# Antibody recognition of PurS

The target was the bacterial phosphoribosylformylglycinamidine synthase subunit PurS.

Target sequence: MARVVVDVMLKPEILDPQGQAIAGACSRLGFEGIEQVRQGKRFEVEVEGAVDEAKLADVRRLAETLLANTVIEEYSVRVED

Starting Fv, with heavy (HC) and light (LC) chains each numbered sequentially: VH: EVQLVQSGAEVKKPGESLRISCKGSGYTLAASLDEWVRQMPGKGLEWMGDIFLPKSVITYSPSFQGHVTISADKSISTAYLQWSSLKASDTAMYYCARLEQTPKGREYYWGQGTLVTVSS VL: DIVMTQTPLSLPVTPGEPASISCKSSQSLLYTFSGRYYLTWYLQKPGQSPQLLIYWASNRASGVPDRFSGSGSGTDFTLKISRVEAEDVGVYYCQNLLSAVRTFGQGTKLEIK

Co-folded model of the target and the binder:
């Protein structure tokens, strides 16, 4: 079994209200130097066998169609040992 | 054209509960903020709070925290503002607004307002 | 919370002449992830709901006449009307969208002399 990680983030122009709330709380709680915060989703995808280029293409297609809303989100894909 | 239609005017007594609604024709984007804004008679706009609908993240103005509850039902494109116990000082016009975000721009839609009168 | 300060609070203008409204924030409205300023302008005409004029400090909303322009950066923002028309009467508001608490300015009432 191999693991492929897909990280999904809102595109930069899209405000992240949870991140905005965290940044505000940092100031109130005395965390200095924390300016702005964004959060994302991490998907851990277990696949059978080794991860070759065909499998990576399948996972990218999975990310594009099911894991991210590509109108407002972007994603990255990496193999994890 | 997206239209936000708010529930009708309300006349209530102090201590009573109230929920007002804001219904749109649908959410066309995944990154909507449904905001509530108070305008007291003859005064400016006051941001009360909002709900970020992809994740149902709610943020309140400190002035309204604990006094009102914001919620939404995505299946019917409706946001709600609720008081468990109204005060006479809650007499105001209440607007909803829907910010729909895209990487290329912004669309803002405003409801017609709901007049809430709280008196004995 | 970010405080939004508008000046002037009242603005009488002769039709056909320019008008300028200032909005200052207590903190920068720059969103470093996008490089944009999250400052929004609205107009509330008498007896109406507010309407969007400008987003991202300088982007005109759909259907807004080009006599309206927004500018500024950091903490200092300006809304300009190149030639005021009778239909421009109302109260203008700026709003911060950078912080979780999305504060409004106090409003600027534009009136025809």
């Amino acid at each position: 079994m191999a693991r492929v990680v897909v990280d999904v983030m809102l595109k930069p122009e899209i405000l992240d209200p949870q991140g905005q709330a965290i940044a505000g709380a940092c100031s109130r709680l005395g965390f200095e130097g924390i300016e702005q915060v964004r959060q994302g989703k991490r998907f851990e995808v277990e696949v059978e066998g080794a991860v070759d280029e065909a499998k990576l293409a399948d996972v990218r297609r999975l990310a594009e169609t099911l894991l991210a809303n590509t109108v407002i989100e972007e994603y990255s894909v990496r193999v994890e040992d | 054209e997206v239209q936000l239609v708010q529930s009708g005017a309300e006349v209530k007594k102090p201590g009573e509960s109230l929920r007002i609604s804001c219904k749109g024709s649908g959410y066309t984007l995944a990154a909507s903020l449904d905001e509530w804004v108070r305008q007291m008679p003859g005064k400016g706009l006051e941001w009360m709070g909002d709900i970020f609908l992809p994740k149902s993240v709610i943020t309140y103005s400190p002035s309204f925290q604990g006094h009102v509850t914001i919620s939404a039902d995505k299946s019917i494109s409706t946001a709600y503002l609720q008081w468990s116990s109204l005060k006479a000082s809650d007499t105001a016009m209440y607007y909803c607004a829907r910010l729909e975000q895209t990487p290329k721009g912004r669309e803002y839609y405003w409801g017609q307002g709901t007049l809430v009168t709280v008196s004995s | 919370d970010i405080v939004m300060t508008q000046t002037p609070l009242s603005l009488p203008v002769t039709p056909g002449e320019p008008a300028s409204i200032s909005c200052k924030s207590s903190q920068s409205l720059l969103y470093t992830f996008s490089g944009r300023y999250y400052l929004t302008w609205y107009l509330q005409k008498p007896g109406q709901s507010p309407q969007l004029l400008i987003y991202w400090a300088s982007n005109r909303a759909s259907g807004v006449p080009d006599r309206f322009s927004g500018s500024g950066s950091g903490t200092d923002f300006t809304l300009k009307i190149s030639r005021v028309e009778a239909e421009d009467v109302g109260v203008y508001y700026c709003q911060n969208l950078l912080s979780a608490v999305r504060t409004f300015g106090q409003g600027t009432k534009l009136e025809i002399k």

All structures and binding outcomes were computational predictions, and none was measured.

## The heavy-chain loops and CDR-L3

The first mutant combined HC Leu29 to Arg, HC Val57 to Phe and HC Arg106 to Trp, for a predicted gain in binding. In CDR-H1, Leu29 had made no steady contact, whereas Arg hydrogen-bonded to target Asn69 through backbone and side chain and lay against Val71. In CDR-H2, Val57 had reached only target Gln18, while the broader Phe also covered Pro17 and Ala21. Trp106, in CDR-H3, gave up a hydrogen bond to the target Glu13 backbone without finding a stable replacement. No mutation could be credited alone, but all were carried forward as the current lead.

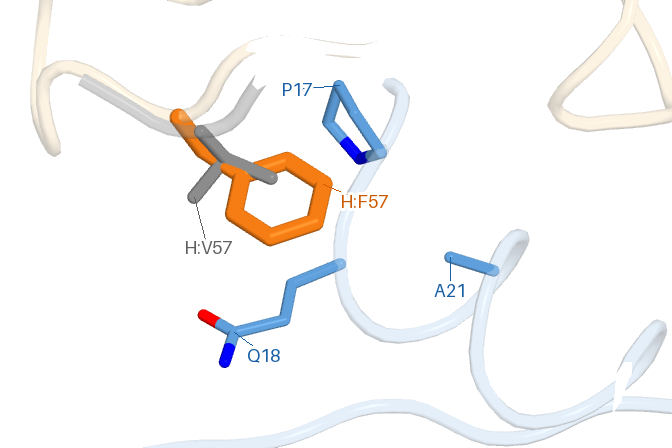
HC Val57 to Phe beside target Pro17, Gln18 and Ala21, with the old side chain gray, the new one orange and target residues blue. These views use one predicted model apiece and draw its polar contacts as dashes; the description keeps to bonds found in a majority of the models.

Combining HC Arg29 to Glu, LC Leu97 to Ser and LC Ser99 to Asp left predicted binding essentially unchanged. Glu29 kept both kinds of hydrogen bond to target Asn69, suggesting that polarity mattered more there than charge. In CDR-L3, Ser97 lost a backbone hydrogen bond to target Gln20, which Asp99, like Ser before it, only grazed. The current lead was kept.

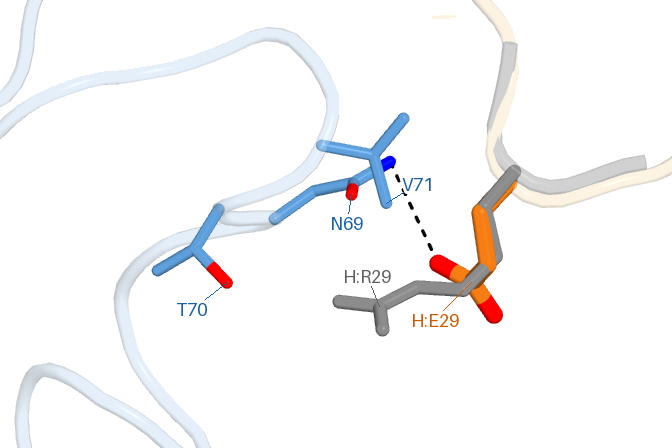
HC Arg29 to Glu beside target Asn69, Thr70 and Val71.

LC Arg102 to Tyr also made no appreciable predicted difference and was not adopted. Tyr preserved this CDR-L3 position's hydrogen bond to target Gln20 and added packing, but LC Ala100 lost contact with Gln20 and Ala21, perhaps an even trade.

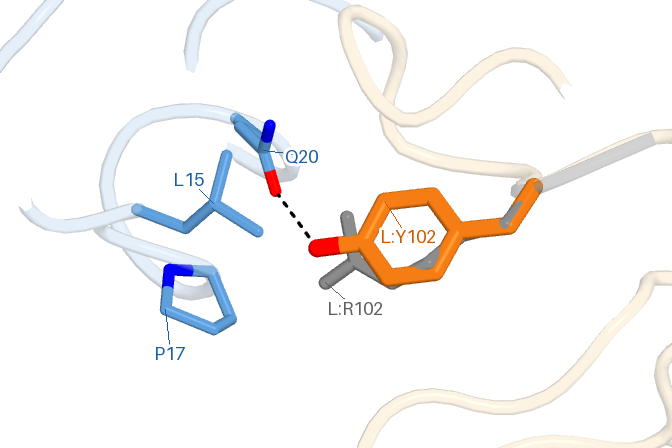
LC Arg102 to Tyr beside target Leu15, Pro17 and Gln20.

A mutant carrying HC Ala30 to Thr, LC Leu98 to Tyr and LC Arg102 to His showed a predicted loss. Thr30, like Ala, only brushed target Ile72, and His102 no longer hydrogen-bonded to Gln20. Tyr98 kept its backbone bond to Gln20 and added a hydrogen bond to target Gln36, while LC Thr32 stopped packing there. The responsible mutation could not be singled out.

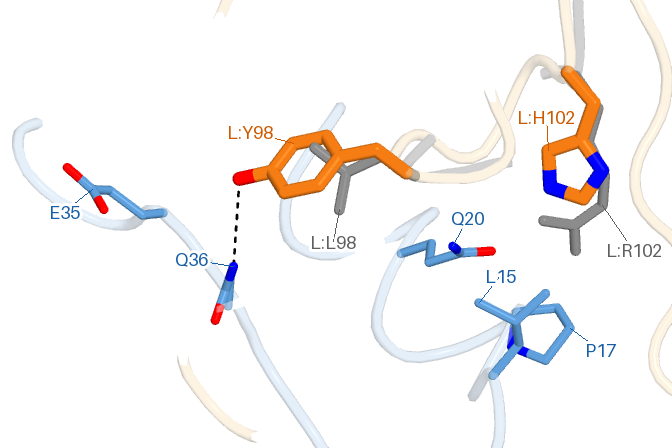
LC Leu98 to Tyr and LC Arg102 to His beside target Leu15, Pro17, Gln20, Glu35 and Gln36.

Together, HC Lys55 to Arg, LC Tyr38 to Lys and LC Leu98 to Ser brought a large predicted loss, and the complex could not be modelled reliably. Lys55 had been peripheral, and Leu98 had bonded to target Gln20 through its backbone. Tyr38, in CDR-L1, had packed against target Leu15 and hydrogen-bonded to the Glu13 backbone, so removing its ring was a plausible but unproven cause.

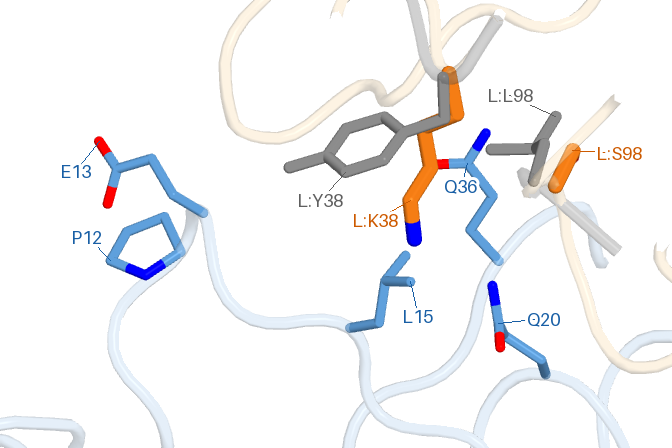
LC Tyr38 to Lys and LC Leu98 to Ser, overlaid on the current lead's pose, beside target Pro12, Glu13, Leu15, Gln20 and Gln36.

On its own, HC Arg29 to Tyr gave a predicted loss. The hydrogen bonds to target Asn69 disappeared, and the ring made only glancing contact with Val71. Since both Arg and Glu had maintained those bonds, the site appeared to suit a flexible polar side chain better than a rigid aromatic one.

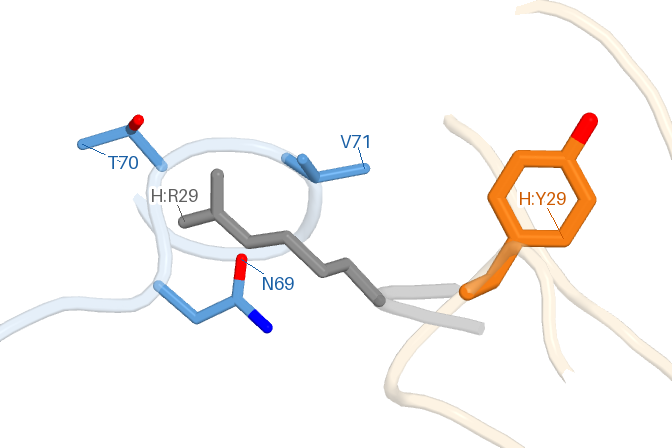
HC Arg29 to Tyr beside target Asn69, Thr70 and Val71.

## CDR-L1 and CDR-H2

A predicted loss followed LC Ser34 to Tyr. Both side chains rested against target Pro12 and Glu13, so the contacts did not explain the result. The larger ring may have been awkward to accommodate against this target loop.

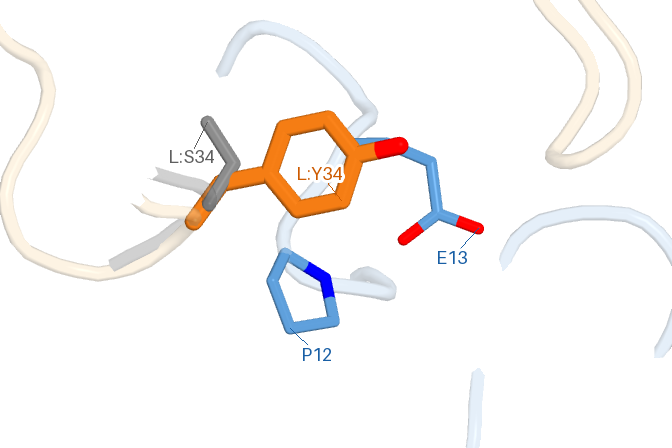
LC Ser34 to Tyr beside target Pro12 and Glu13.

With LC Arg36 to Asp, the predicted loss was large. Arg had only skimmed target Glu13, and Asp made no lasting contact. Elsewhere, HC Gln101 lost its hydrogen bond to the target Leu15 backbone, HC Pro103 left target Lys11, and LC Ser34 left Glu13. Charges act beyond touching distance, so replacing attraction to Glu13 with repulsion may have unsettled this whole stretch.

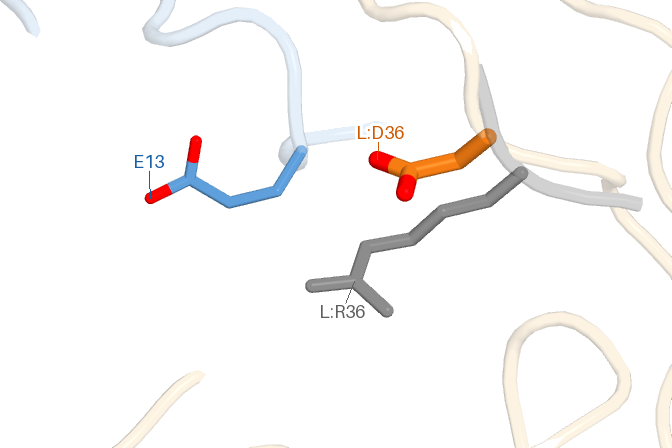
LC Arg36 to Asp beside target Glu13.

HC Phe57 to Tyr was predicted to be neutral, and Phe was retained. The ring still covered target Pro17 and Gln18, though no longer Ala21. The added hydroxyl found no hydrogen-bond partner on the target, and either aromatic seemed adequate on this helix.

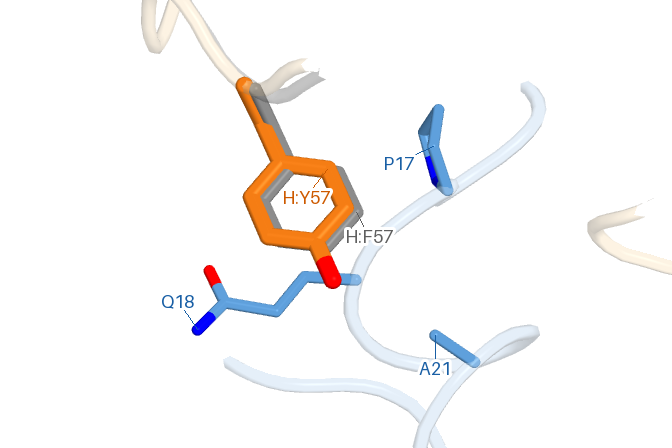
HC Phe57 to Tyr beside target Pro17, Gln18 and Ala21.

LC Tyr38 to Trp produced neither a clear predicted gain nor a loss, so Tyr stayed. Trp gave up the hydrogen bond to the target Glu13 backbone but packed against Ile14 as well as Leu15. Wider hydrophobic contact may have compensated for the missing bond.

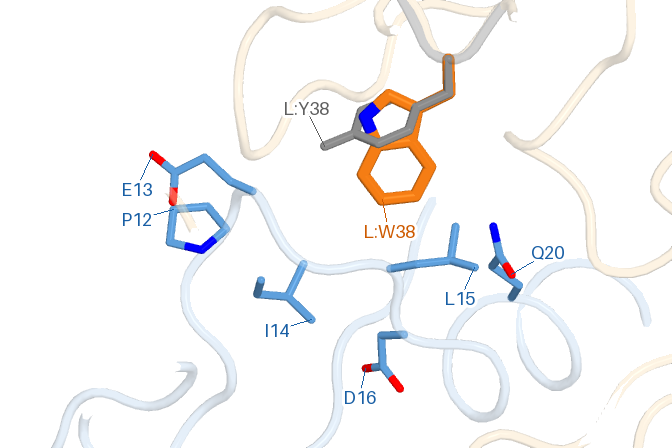
LC Tyr38 to Trp beside target residues Pro12 through Asp16 and Gln20.

The next mutant joined LC Tyr31 to Gly, LC Phe33 to Trp and LC Ser34 to Arg, with a large predicted loss. No dependable binding arrangement emerged. In the current lead, Tyr31 had packed against and hydrogen-bonded to target Arg38, Phe33 had covered Gln36 through Arg38, and Ser34 had met Pro12 and Glu13. Removing one side chain while enlarging two others probably disrupted the fit of CDR-L1.

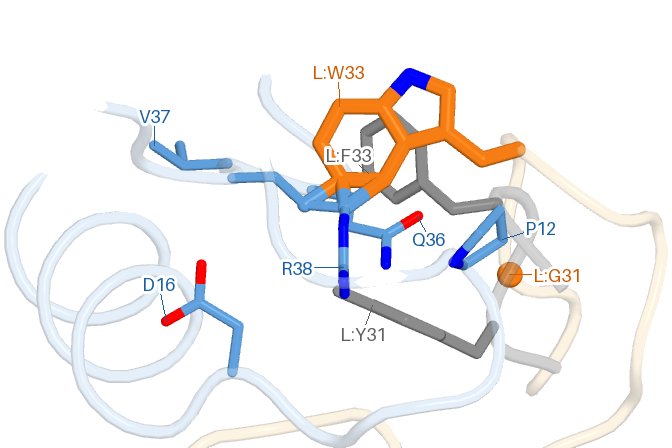
LC Tyr31 to Gly and LC Phe33 to Trp beside target Pro12, Asp16, Gln36, Val37 and Arg38.

LC Tyr38 to Asp alone caused a large predicted loss, leaving the binder's placement unresolved. Asp lacked the ring that had covered target Leu15 and would have brought negative charge near Glu13. Given the tolerance of Trp and the earlier result with Lys, this position appeared to need a large aromatic surface.

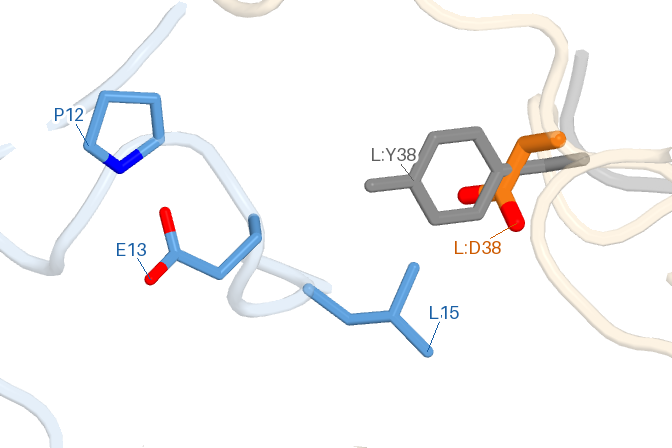
LC Tyr38 to Asp beside target Pro12, Glu13 and Leu15.

HC Lys55 to Asn yielded a predicted gain, and this mutant became the current lead. Lys had lain at the fringe of target Asp16 and Gln39, and Asn sat just as loosely by Gln18 and Gln39. The contacts offered no clear explanation, although a shorter, neutral side chain may have been easier to accommodate at this edge of CDR-H2.

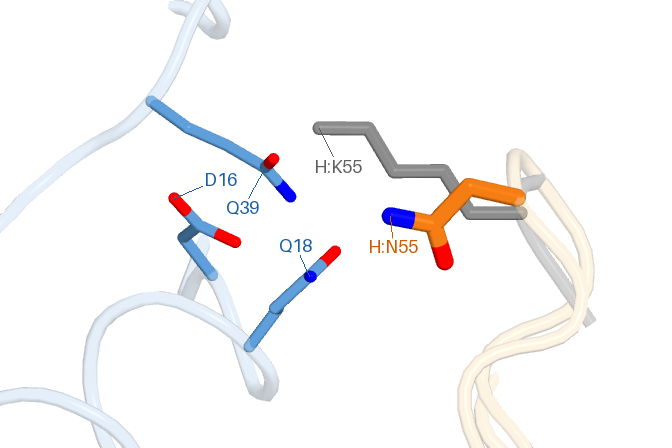
HC Lys55 to Asn beside target Asp16, Gln18 and Gln39.

## CDR-H1, CDR-H3 and the light-chain loops

Changing HC Ala31 to Ser resulted in a predicted loss. Ser still packed against target Ile72, but nearby HC Arg29 lost its hydrogen bonds to Asn69. A hydroxyl beside a hydrophobic side chain may have shifted CDR-H1 enough to break them.

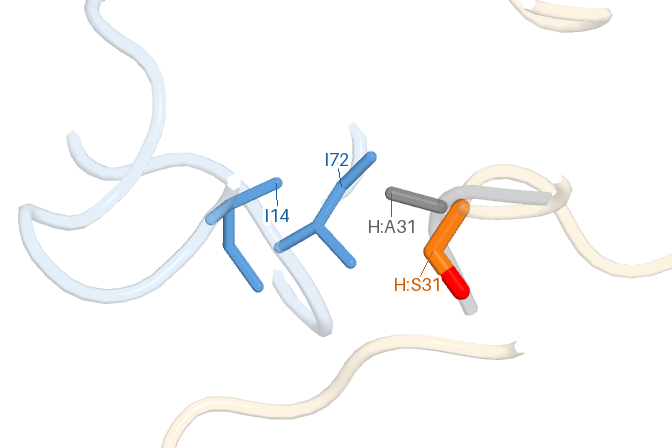
HC Ala31 to Ser beside target Ile14 and Ile72.

LC Tyr31 to Arg, LC Phe33 to Trp and LC Leu97 to Met together led to a predicted loss. Arg31 abandoned target Gln36 and Arg38 for hydrogen bonds to the Pro12 and Ile14 backbones. Trp33 extended its packing to target Pro12 and Val37, and Met97 added Leu15. These new contacts did not rescue the mutant, possibly because the ring and hydrogen bond that Tyr31 had offered target Arg38 mattered more.

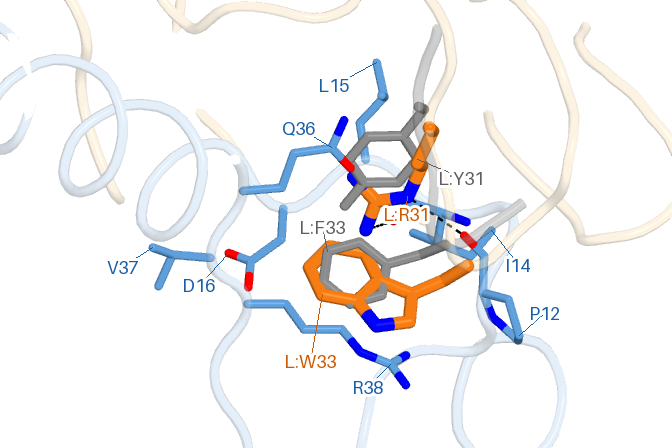
LC Tyr31 to Arg and LC Phe33 to Trp beside target Pro12, Ile14, Leu15, Asp16, Gln36, Val37 and Arg38.

For HC Arg29 to Tyr combined with HC Gln101 to Val and LC Phe33 to Tyr, the predicted loss was large. Tyr29 again forfeited the bonds to target Asn69. Val101, in CDR-H3, kept contact with target Ile14 but lost both the packing on Leu15 and the hydrogen bond to its backbone. Tyr33 gained a hydrogen bond to the target Gln36 backbone. Tyr29 had been unfavorable alone, and losing the Gln101 amide plausibly compounded the damage.

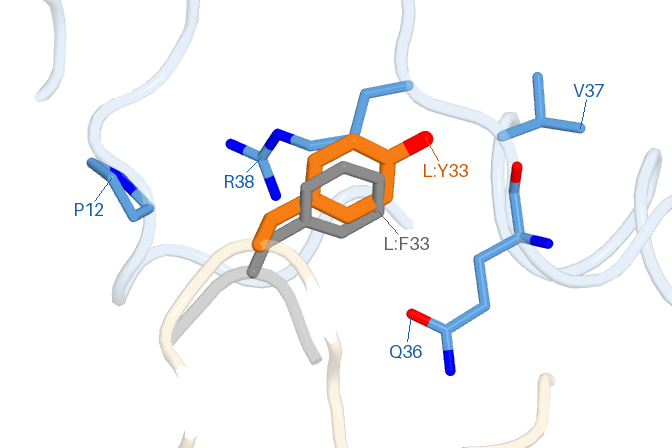
LC Phe33 to Tyr beside target Pro12, Gln36, Val37 and Arg38.

LC Arg102 to Ala left predicted binding about level and was not carried forward. The position's hydrogen bond to target Gln20 vanished, as did those from the backbones of LC Leu97 and Leu98. This polar network therefore seemed to contribute less than its appearance suggested.

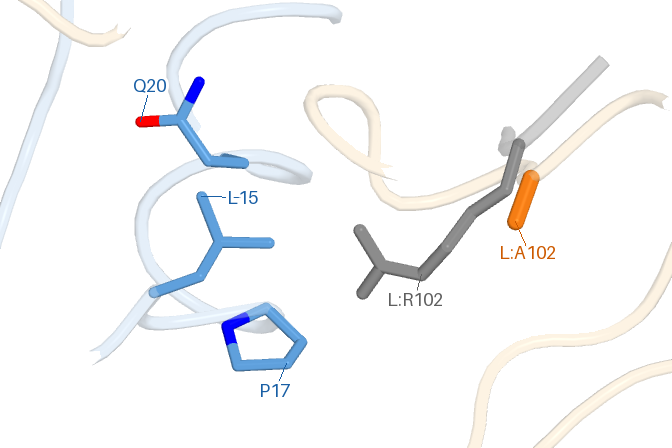
LC Arg102 to Ala beside target Leu15, Pro17 and Gln20.

## The assembled interface

The best design carried HC Leu29 to Arg, Lys55 to Asn, Val57 to Phe and Arg106 to Trp, with the LC unchanged. In its model, HC Trp106 lay against target Leu15. It showed a large predicted gain over the start, although confidence in its interface was only moderate.

Final sequence: VH: EVQLVQSGAEVKKPGESLRISCKGSGYTRAASLDEWVRQMPGKGLEWMGDIFLPNSFITYSPSFQGHVTISADKSISTAYLQWSSLKASDTAMYYCARLEQTPKGWEYYWGQGTLVTVSS VL: DIVMTQTPLSLPVTPGEPASISCKSSQSLLYTFSGRYYLTWYLQKPGQSPQLLIYWASNRASGVPDRFSGSGSGTDFTLKISRVEAEDVGVYYCQNLLSAVRTFGQGTKLEIK

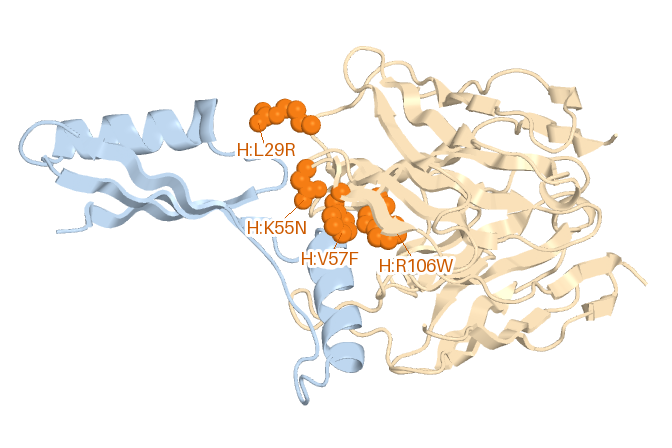
The final complex, with the target pale blue, the binder pale orange and side chains that differ from the start shown as orange spheres.

On the HC, the predictions favored a flexible polar residue at position 29 to bond with target Asn69, Ala at 31 against Ile72, and Asn over Lys at 55. Less directly, they supported an aromatic ring at 57 over target Pro17 and Gln18, and Gln at 101 to meet the Leu15 backbone.

On the LC, they favored Tyr or Trp at position 38 against target Leu15, Arg at 36 near Glu13, and a small residue at 34. Evidence from combined mutations also supported keeping Tyr31 and Phe33 against target Gln36 and Arg38. LC position 102, facing target Gln20, was comparatively permissive.

The predictions argued against Tyr at HC 29 or LC 34, Ser at HC 31 and, most strongly among single mutations, Asp at LC 36 or 38, where negative charge would face target Glu13.